# Side-chain replacements in a minibinder against Coxiella Mip

The target was the peptidyl-prolyl cis-trans isomerase Mip of Coxiella burnetii: ATPLKTEQDKLSYSMGVMTGKAFRKHDIKIDPQTFSMGLSDAYLGKETQMTEAEMRQTLQQFEKQSLQKMQHKMKQTAQQNAEKSRAFLTANKNKPGVKTLANGLQYKVLQAGQGQSPTLNDEVTVNYEGRLINGTVFDSSYKRGQPATFPLKSVIKGWQEALTRMKPGAIWEIYVPPQLAYGEQGAPGVIGPNEALIFKVNLISVKKK

The starting design was a 90-residue minibinder: MSRRKRERLEREFEEFVERMLLIPRAYDLEEIQKDVRLLLRILRELTEDDGDAQDSVSYWEEVYEKNKNNKDALFVLLHFIKDRIEFALD

In silico complex, binder last:
């Protein structure tokens, strides 16, 4: 083992660690010894053991395979999530206070409101918290420190179904099946495929169109 | 690449991520098409000095064109390009 004596040794090692961590974080599988050989050849100006064209083709094939791997993993996740979502909603509909609509939306009234419910042409101002069935919070107006305002036409179908039945001041917990949320595709980086969603929604006010 | 250009690209990417945090917003085909094109442009600019990365971006653009009316395929591509941007920023 080579001790880290010089400042150059420490810098080189540190950069190697940073690179290795990035590869692991992004699921890039490499052989460290072979990677080091390519690094050394390029850094020292040696003739590489592969042509430029061969290296380019290898990297392109890797990227194609990486996309295919992600596609396959997302299909597997979609199947697993569909099963978990179905099981959750089946069990949840039997809990006290939970009502289920014909389209599959489930809800529980935590606080009744008063006044007139919004229509799809209206804007609503809400406080809300959204979470996955495993408890992970993916969005919260409370964390942002202020209520959010949405045109009802621009929100997911489950929210449209719930909010057009809510009155100002109401607080509902809603349980949204995937088909009334983001379906098989999910939402990039936030909601996976076939995820049922749980929201606690406080309808603060309605702005008529 | 200049420091100002890199900061602009990071800001554009952060704005995309923040927009995705506006759940429960609906996400239709037109929006996913726009976001895939945005991320592809960001990645191309972030990797402008890397010829192999430029070839990869060109390939992803071909995948986009072949699949631009397929929301499921575009969703996978968007997630993949997002990861590649994060890698380039690390």
């Amino acid at each position: 083992a080579t001790p880290l004596k010089t400042e150059q040794d420490k810098l080189s090692y540190s950069m190697g660690v940073m690179t290795g961590k990035a590869f692991r974080k992004h699921d890039i599988k490499i052989d460290p010894q072979t990677f080091s050989m390519g690094l050394s050849d390029a850094y020292l100006g040696k003739e590489t053991q592969m042509t430029e064209a061969e290296m380019r083709q290898t990297l392109q094939q890797f990227e194609k395979q990486s996309l295919q791997k992600m596609q396959h993993k997302m299909k597997q996740t979609a199947q697993q999530n569909a099963e978990k979502s179905r099981a959750f909603l089946t069990a949840n509909k039997n809990k006290p206070g939970v009502k289920t609509l014909a389209n599959g939306l489930q809800y529980k009234v935590l606080q009744a409101g008063q006044g007139q419910s919004p229509t799809l042409n209206d804007e609503v101002t809400v406080n809300y918290e959204g979470r996955l069935i495993n408890g992970t919070v993916f969005d919260s107006s409370y964390k942002r420190g202020q209520p959010a305002t949405f045109p009802l036409k621009s929100v997911i179908k489950g929210w449209q179904e719930a909010l057009t039945r809510m009155k100002p001041g109401a607080i509902w917990e809603i349980y949204v099946p995937p088909q009334l949320a983001y379906g098989e595709q999910g939402a990039p980086g936030v909601i996976g495929p076939n995820e049922a969603l749980i929201f606690k929604v406080n309808l603060i006010s309605v702005k008529k169109k | 690449m200049s420091r100002r250009k890199r900061e602009r690209l990071e800001r554009e990417f952060e704005e995309f991520v923040e927009r995705m945090l506006l759940i429960p917003r609906a996400y239709d085909l037109e929006e996913i098409q726009k976001d895939v094109r945005l991320l592809l442009r960001i990645l191309r600019e972030l990797t402008e000095d890397d010829g192999d990365a430029q070839d990869s971006v060109s390939y992803w653009e071909e995948v986009y064109e072949k699949n631009k009316n397929n929301k499921d395929a575009l969703f996978v591509l968007l997630h993949f390009i997002k990861d590649r941007i994060e890698f380039a920023l690390d």

The site had two main parts. A binder loop placed I23 and P24 in a largely aromatic pocket lined by target Y128, F138, F150, V155, I156, W159, Y182 and F199. The binder's third and fourth helices lay along the target helix running through R56 and M74, with the fourth also reaching the target loop around Q185 and P188 and a patch around target H26.

All structures were computed, and every effect described comes from a model's assessment of the interface, not from measurement. Each step altered the best design so far, called the parent.

## 1. Y27F

The replacement Y27F left predicted binding about the same and was not kept. In the binder loop, tyrosine had rested against target P188, whereas phenylalanine lay against target Y182 and A187. The ring found partners either way, which suggests that the hydroxyl contributed little in this parent.

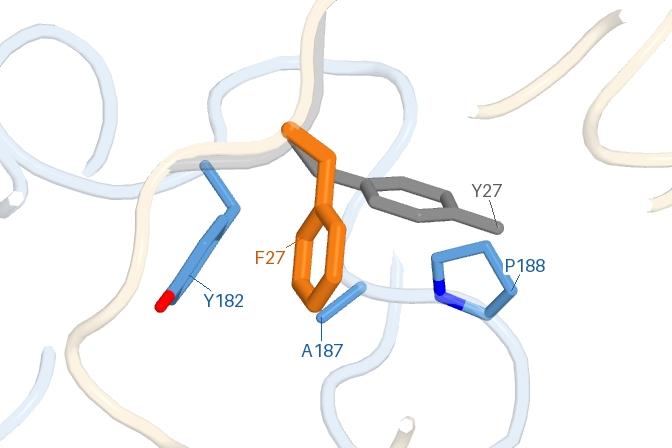
Y27F is shown with the old side chain in gray, the new one in orange, and target Y182, A187 and P188 in blue. Here and below, any dashes link polar atoms that lie close in one sampled model; the text follows the consensus of the predictions, so the two can differ.

## 2. P24K/D55E

The P24K/D55E variant was predicted to bind more weakly and was discarded. Binder P24 had nestled among target Y128, F150, V155, I156, W159 and F199, with backbone hydrogen bonds to I156 and Y182. Lysine retained only the bond to Y182. On the binder's third helix, glutamate preserved the salt bridge from position 55 to target R56.

The likelier cause was therefore the exchange of a compact ring for a long, charged chain at a hydrophobic pocket, although neither replacement was tested alone.

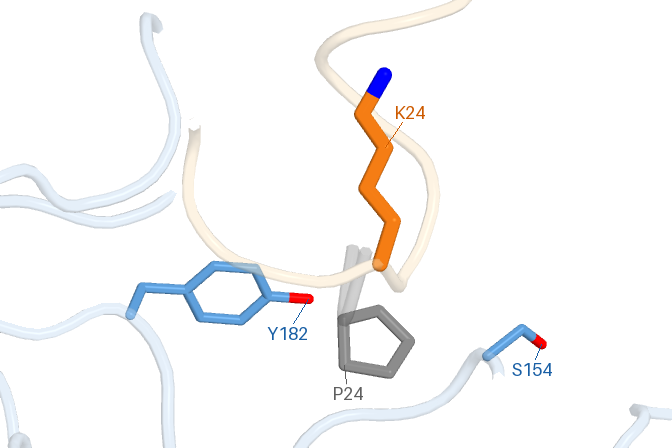
P24K is shown near target S154 and Y182, with the old binder superimposed on the new pose.

## 3. F80Y/D83S

The calculation disfavored F80Y/D83S, and the parent stood. On the binder's fourth helix, F80 had touched target S66, L67 and M70. Tyrosine hydrogen-bonded to the backbone of target E63 but lost M70. Binder D83 had hydrogen-bonded to target H26, which the shorter serine only grazed. Binder P24 also lost contact with target V155 and I156. Any of these losses could have mattered, and the two replacements could not be judged separately.

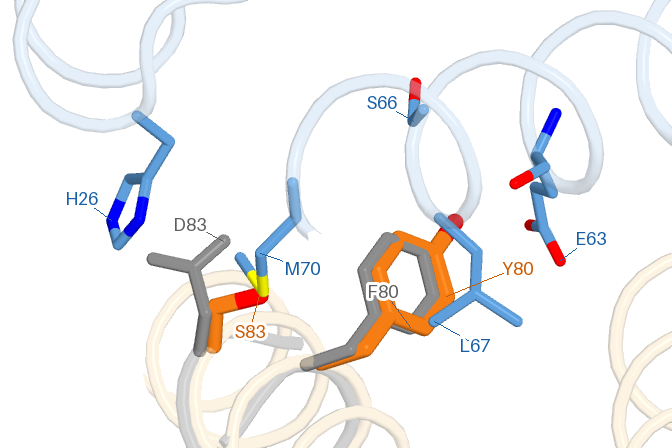
F80Y/D83S is shown with target H26, E63, S66, L67 and M70.

## 4. A26K

With A26K, the design was predicted to bind more tightly and became the parent. Alanine in the binder loop had offered only a backbone hydrogen bond to target S154. Lysine kept it, lay along target S154 and V155, and added a hydrogen bond to the backbone of target K153. The longer side chain probably helped at this stage by engaging the rim of the pocket.

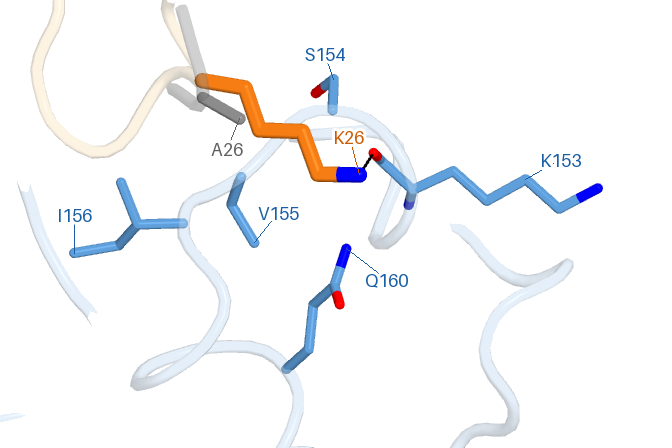
A26K is shown beside target K153, S154, V155, I156 and Q160.

## 5. H79R

H79R performed about as well as the parent in silico and was not adopted. Histidine, on the binder's fourth helix, had only brushed target M70, M74, P188 and G189. Arginine made fuller contact with M74 and P188, but binder F75 lost the former and binder M20 the latter. The gains and losses may have cancelled.

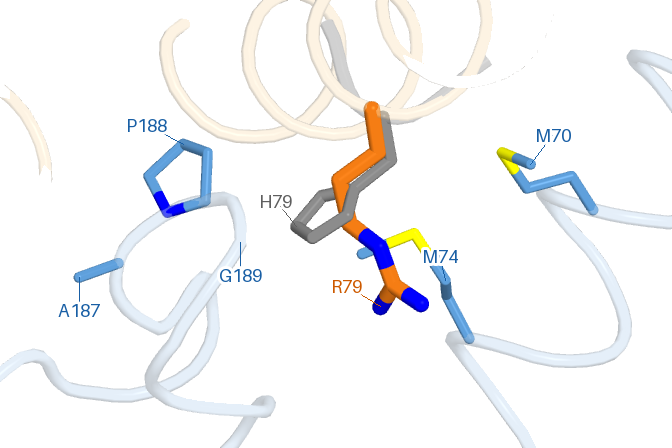
H79R is shown with target M70, M74, A187, P188 and G189.

## 6. H79M

At the same position, H79M was neither favored nor disfavored by the calculation, so histidine stayed. Methionine settled against target P188, a reasonable nonpolar pairing. Other contacts shifted in both directions, including loss of the salt bridge between binder D55 and target R56. Simply reaching P188 from this position appeared insufficient.

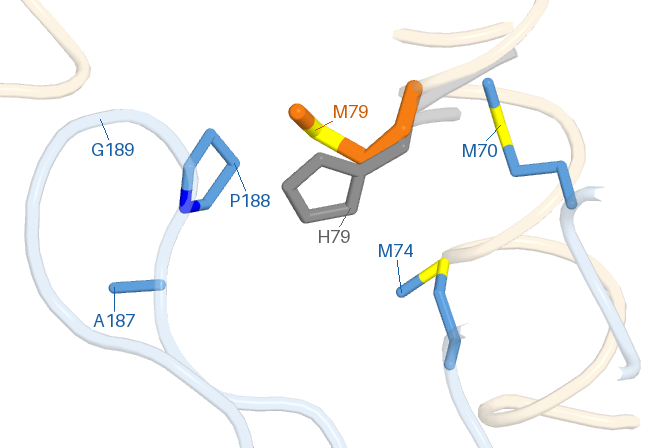
H79M is shown among target M70, M74, A187, P188 and G189.

## 7. F75S

F75S gave a slightly better predicted binder and was carried forward. The phenylalanine on the binder's fourth helix had spread across target M74 and the loop from Q185 to P188. Serine touched only Q185 but hydrogen-bonded to its backbone. Loops often expose unpaired backbone groups, so a small polar partner may have suited this spot a little better than a broad ring.

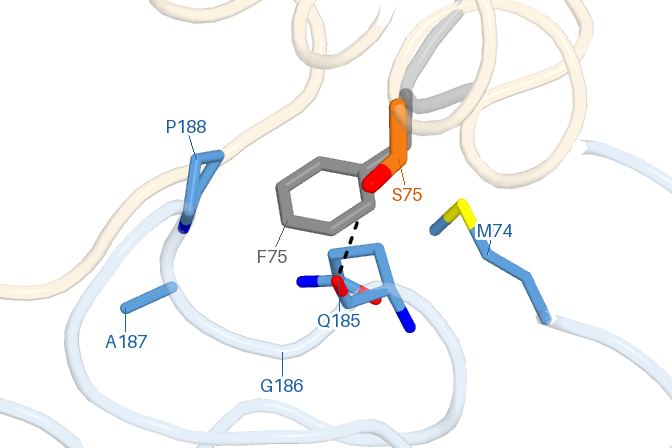
F75S is shown against target M74, Q185, G186, A187 and P188.

## 8. S56N/H79R

The S56N/H79R variant outperformed the parent in silico, and both replacements were kept. On the binder's third helix, asparagine leaned on target E63, which serine had scarcely reached. Binder R79 retained histidine's contact with target M74, added P188, and hydrogen-bonded to the backbones of target Q185 and I191.

Arginine had made no such bonds in step 5, when binder position 75, a helical turn away, still held phenylalanine. Serine there may have opened a path to the target loop. Because S56N came at the same time, however, the gain could not be assigned to arginine alone.

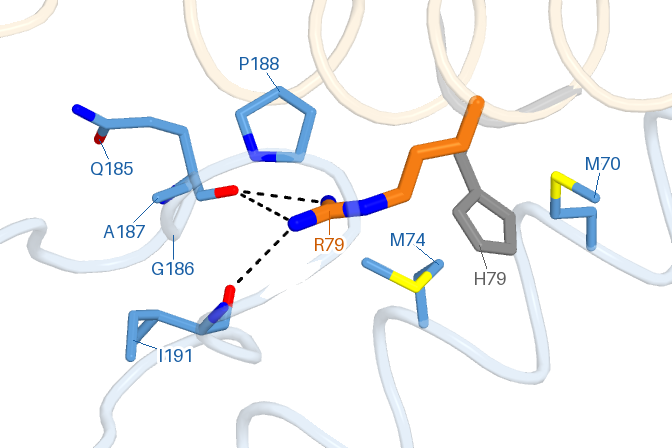
H79R is shown with target M70, M74, Q185, G186, A187, P188 and I191.

## 9. D72F

D72F was predicted to be slightly helpful and entered the parent. Aspartate, early in the binder's fourth helix, had hydrogen-bonded to the backbone of target Q185 but sat close to the negative charge of target E184. Phenylalanine gave up that bond and rested against target M74, K75 and E184. Relief of repulsion and added nonpolar contact plausibly outweighed the loss.

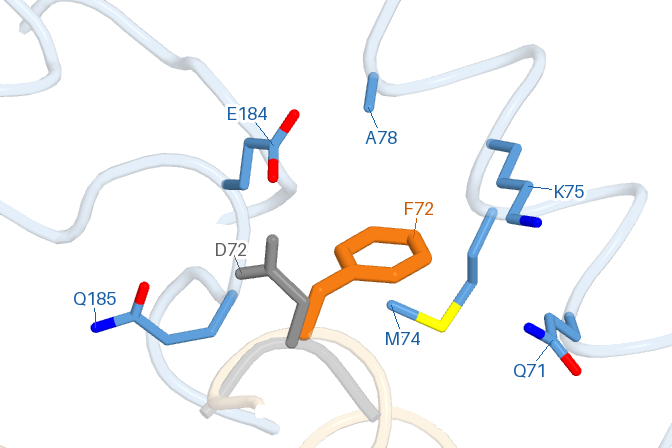
D72F is shown near target Q71, M74, K75, A78, E184 and Q185.

## 10. S75H

S75H made no appreciable difference to predicted binding, and serine was retained. Histidine touched target Q185 and P188 but lacked serine's hydrogen bond to the Q185 backbone. Wider contact may have compensated for the missing bond, so small size was apparently not a strict requirement here.

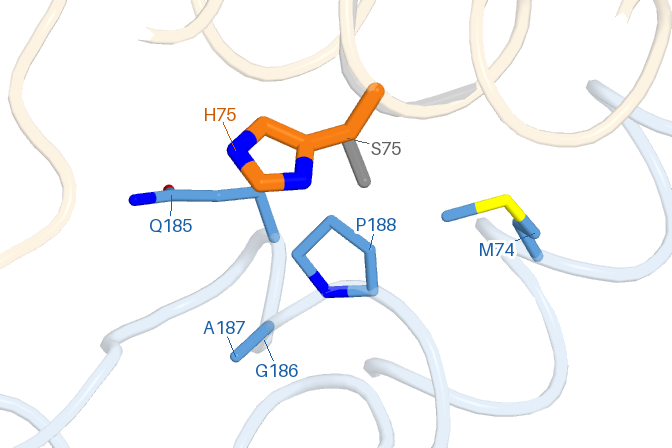
S75H is shown beside target M74, Q185, G186, A187 and P188.

## 11. Y59F

The replacement Y59F was predicted to be harmless, but brought no gain and was set aside. Both rings, projecting from the binder's third helix, lay against target K64. That contact presumably relied on the aromatic ring and had little need of the hydroxyl.

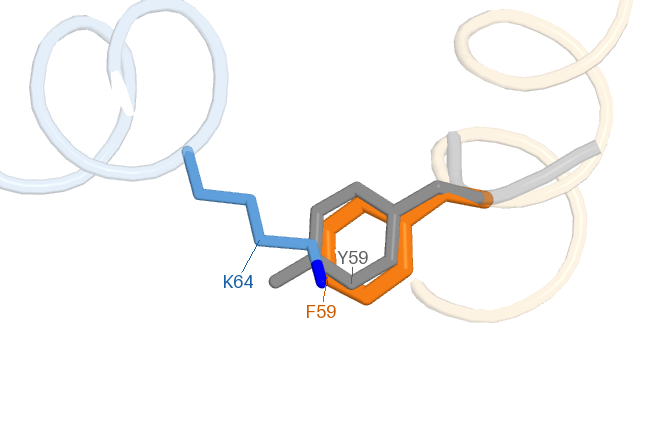
Y59F is shown next to target K64.

## 12. G51E

In silico, G51E came out about level with the parent, which was kept. Glycine, on the binder's third helix, had no stable target partner. Glutamate formed a salt bridge with target R56, as did the neighboring binder D52. Surface ion pairs compete with water, which may explain why these brought no clear benefit.

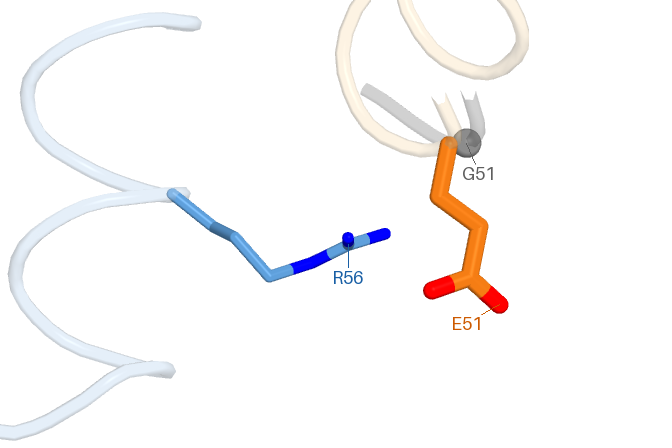
G51E is shown with target R56.

## 13. F87S

F87S produced neither a better nor a poorer predicted binder and was not carried forward. Phenylalanine, late in the binder's fourth helix, had covered target A22, F23, H26 and I28. Serine made no lasting contact, and binder D83 also lost its hold on target H26. The contacts did not readily explain why so much could be given up; this patch may have been peripheral.

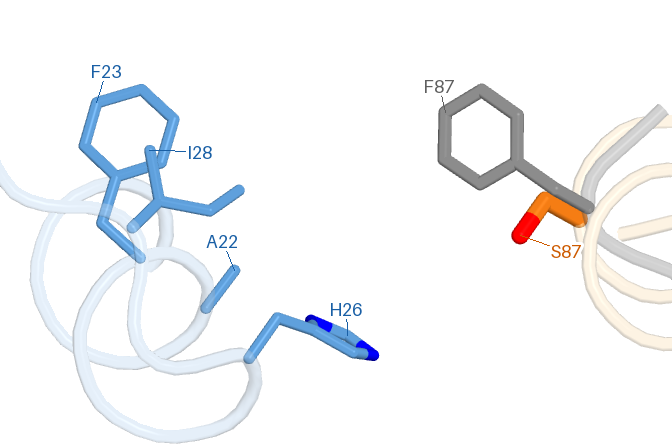
F87S is shown by target A22, F23, H26 and I28.

## 14. N56I

The calculation was indifferent to N56I, so asparagine remained. Isoleucine kept the contact with target E63 and added target Q60, while binder P24 lost target I156 and binder R79 lost target P188. Since a nonpolar side chain served about equally well, asparagine's amide did not seem essential.

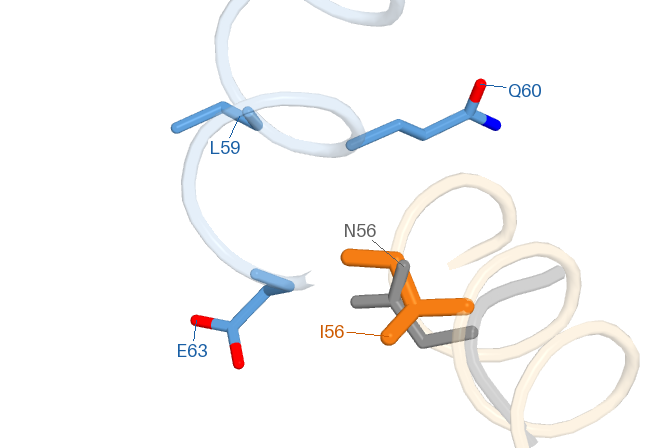
N56I is shown alongside target L59, Q60 and E63.

## 15. K26A

The reversion K26A was predicted to bind about as tightly as the parent, and lysine stayed. Alanine preserved the backbone hydrogen bond to target S154 but surrendered the contacts with target K153 and V155. The advantage seen in step 4 thus appeared to depend on context, perhaps mattering less once the binder's helices had changed.

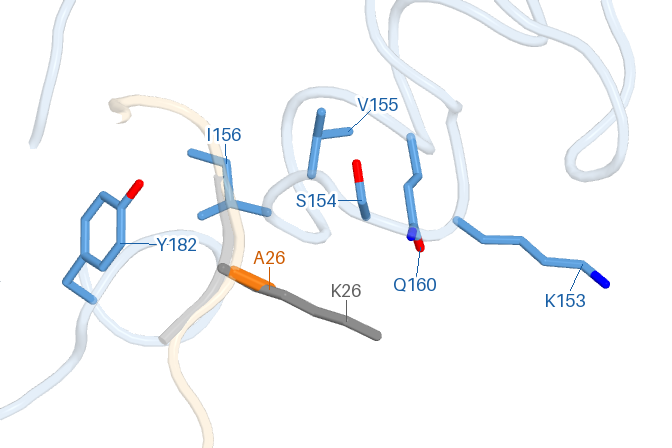
K26A is shown with target K153, S154, V155, I156, Q160 and Y182.

## The final design and the target's preferences

The best design carried A26K/S56N/D72F/F75S/H79R. It was a far better predicted binder than the start, and its interface was modelled with confidence.

Its sequence was: MSRRKRERLEREFEEFVERMLLIPRKYDLEEIQKDVRLLLRILRELTEDDGDAQDNVSYWEEVYEKNKNNKFALSVLLRFIKDRIEFALD

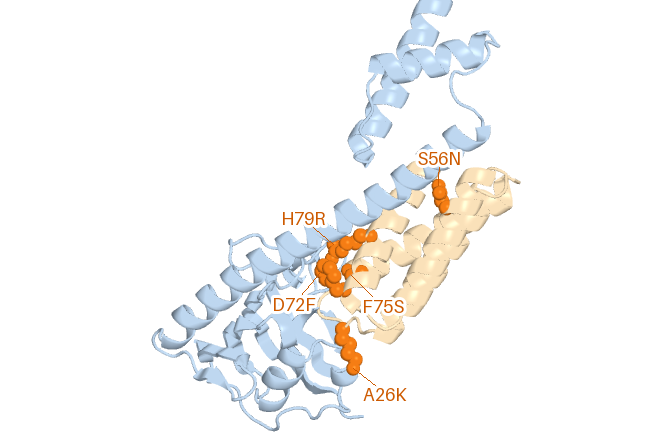
The final complex is shown with the target in pale blue, the binder in pale orange, and side chains that differ from the start as orange spheres.

The predictions favored a binder loop that seated I23 and P24 in the aromatic pocket and offered backbone hydrogen bonds to target Y128, S154, I156 and Y182. Lysine at binder position 26 helped early but was later dispensable, and either tyrosine or phenylalanine served at 27.

Near the target loop, the favored binder combination was phenylalanine in place of an acid at 72, serine or histidine at 75, and an arginine able to reach backbone groups at 79, whose gain came together with asparagine at 56. Along the target helix, binder W60, V76 and F80 supplied nonpolar contact and R84 paired with target E63, though none was varied alone. Binder position 56 also accepted isoleucine, and 59 took either aromatic ring tried.

The changes to avoid, each disfavored only as a pair, were P24K/D55E, which removed the proline from the pocket, and F80Y/D83S. Extra salt bridges to target R56 and the ring at binder position 87 made little predicted difference.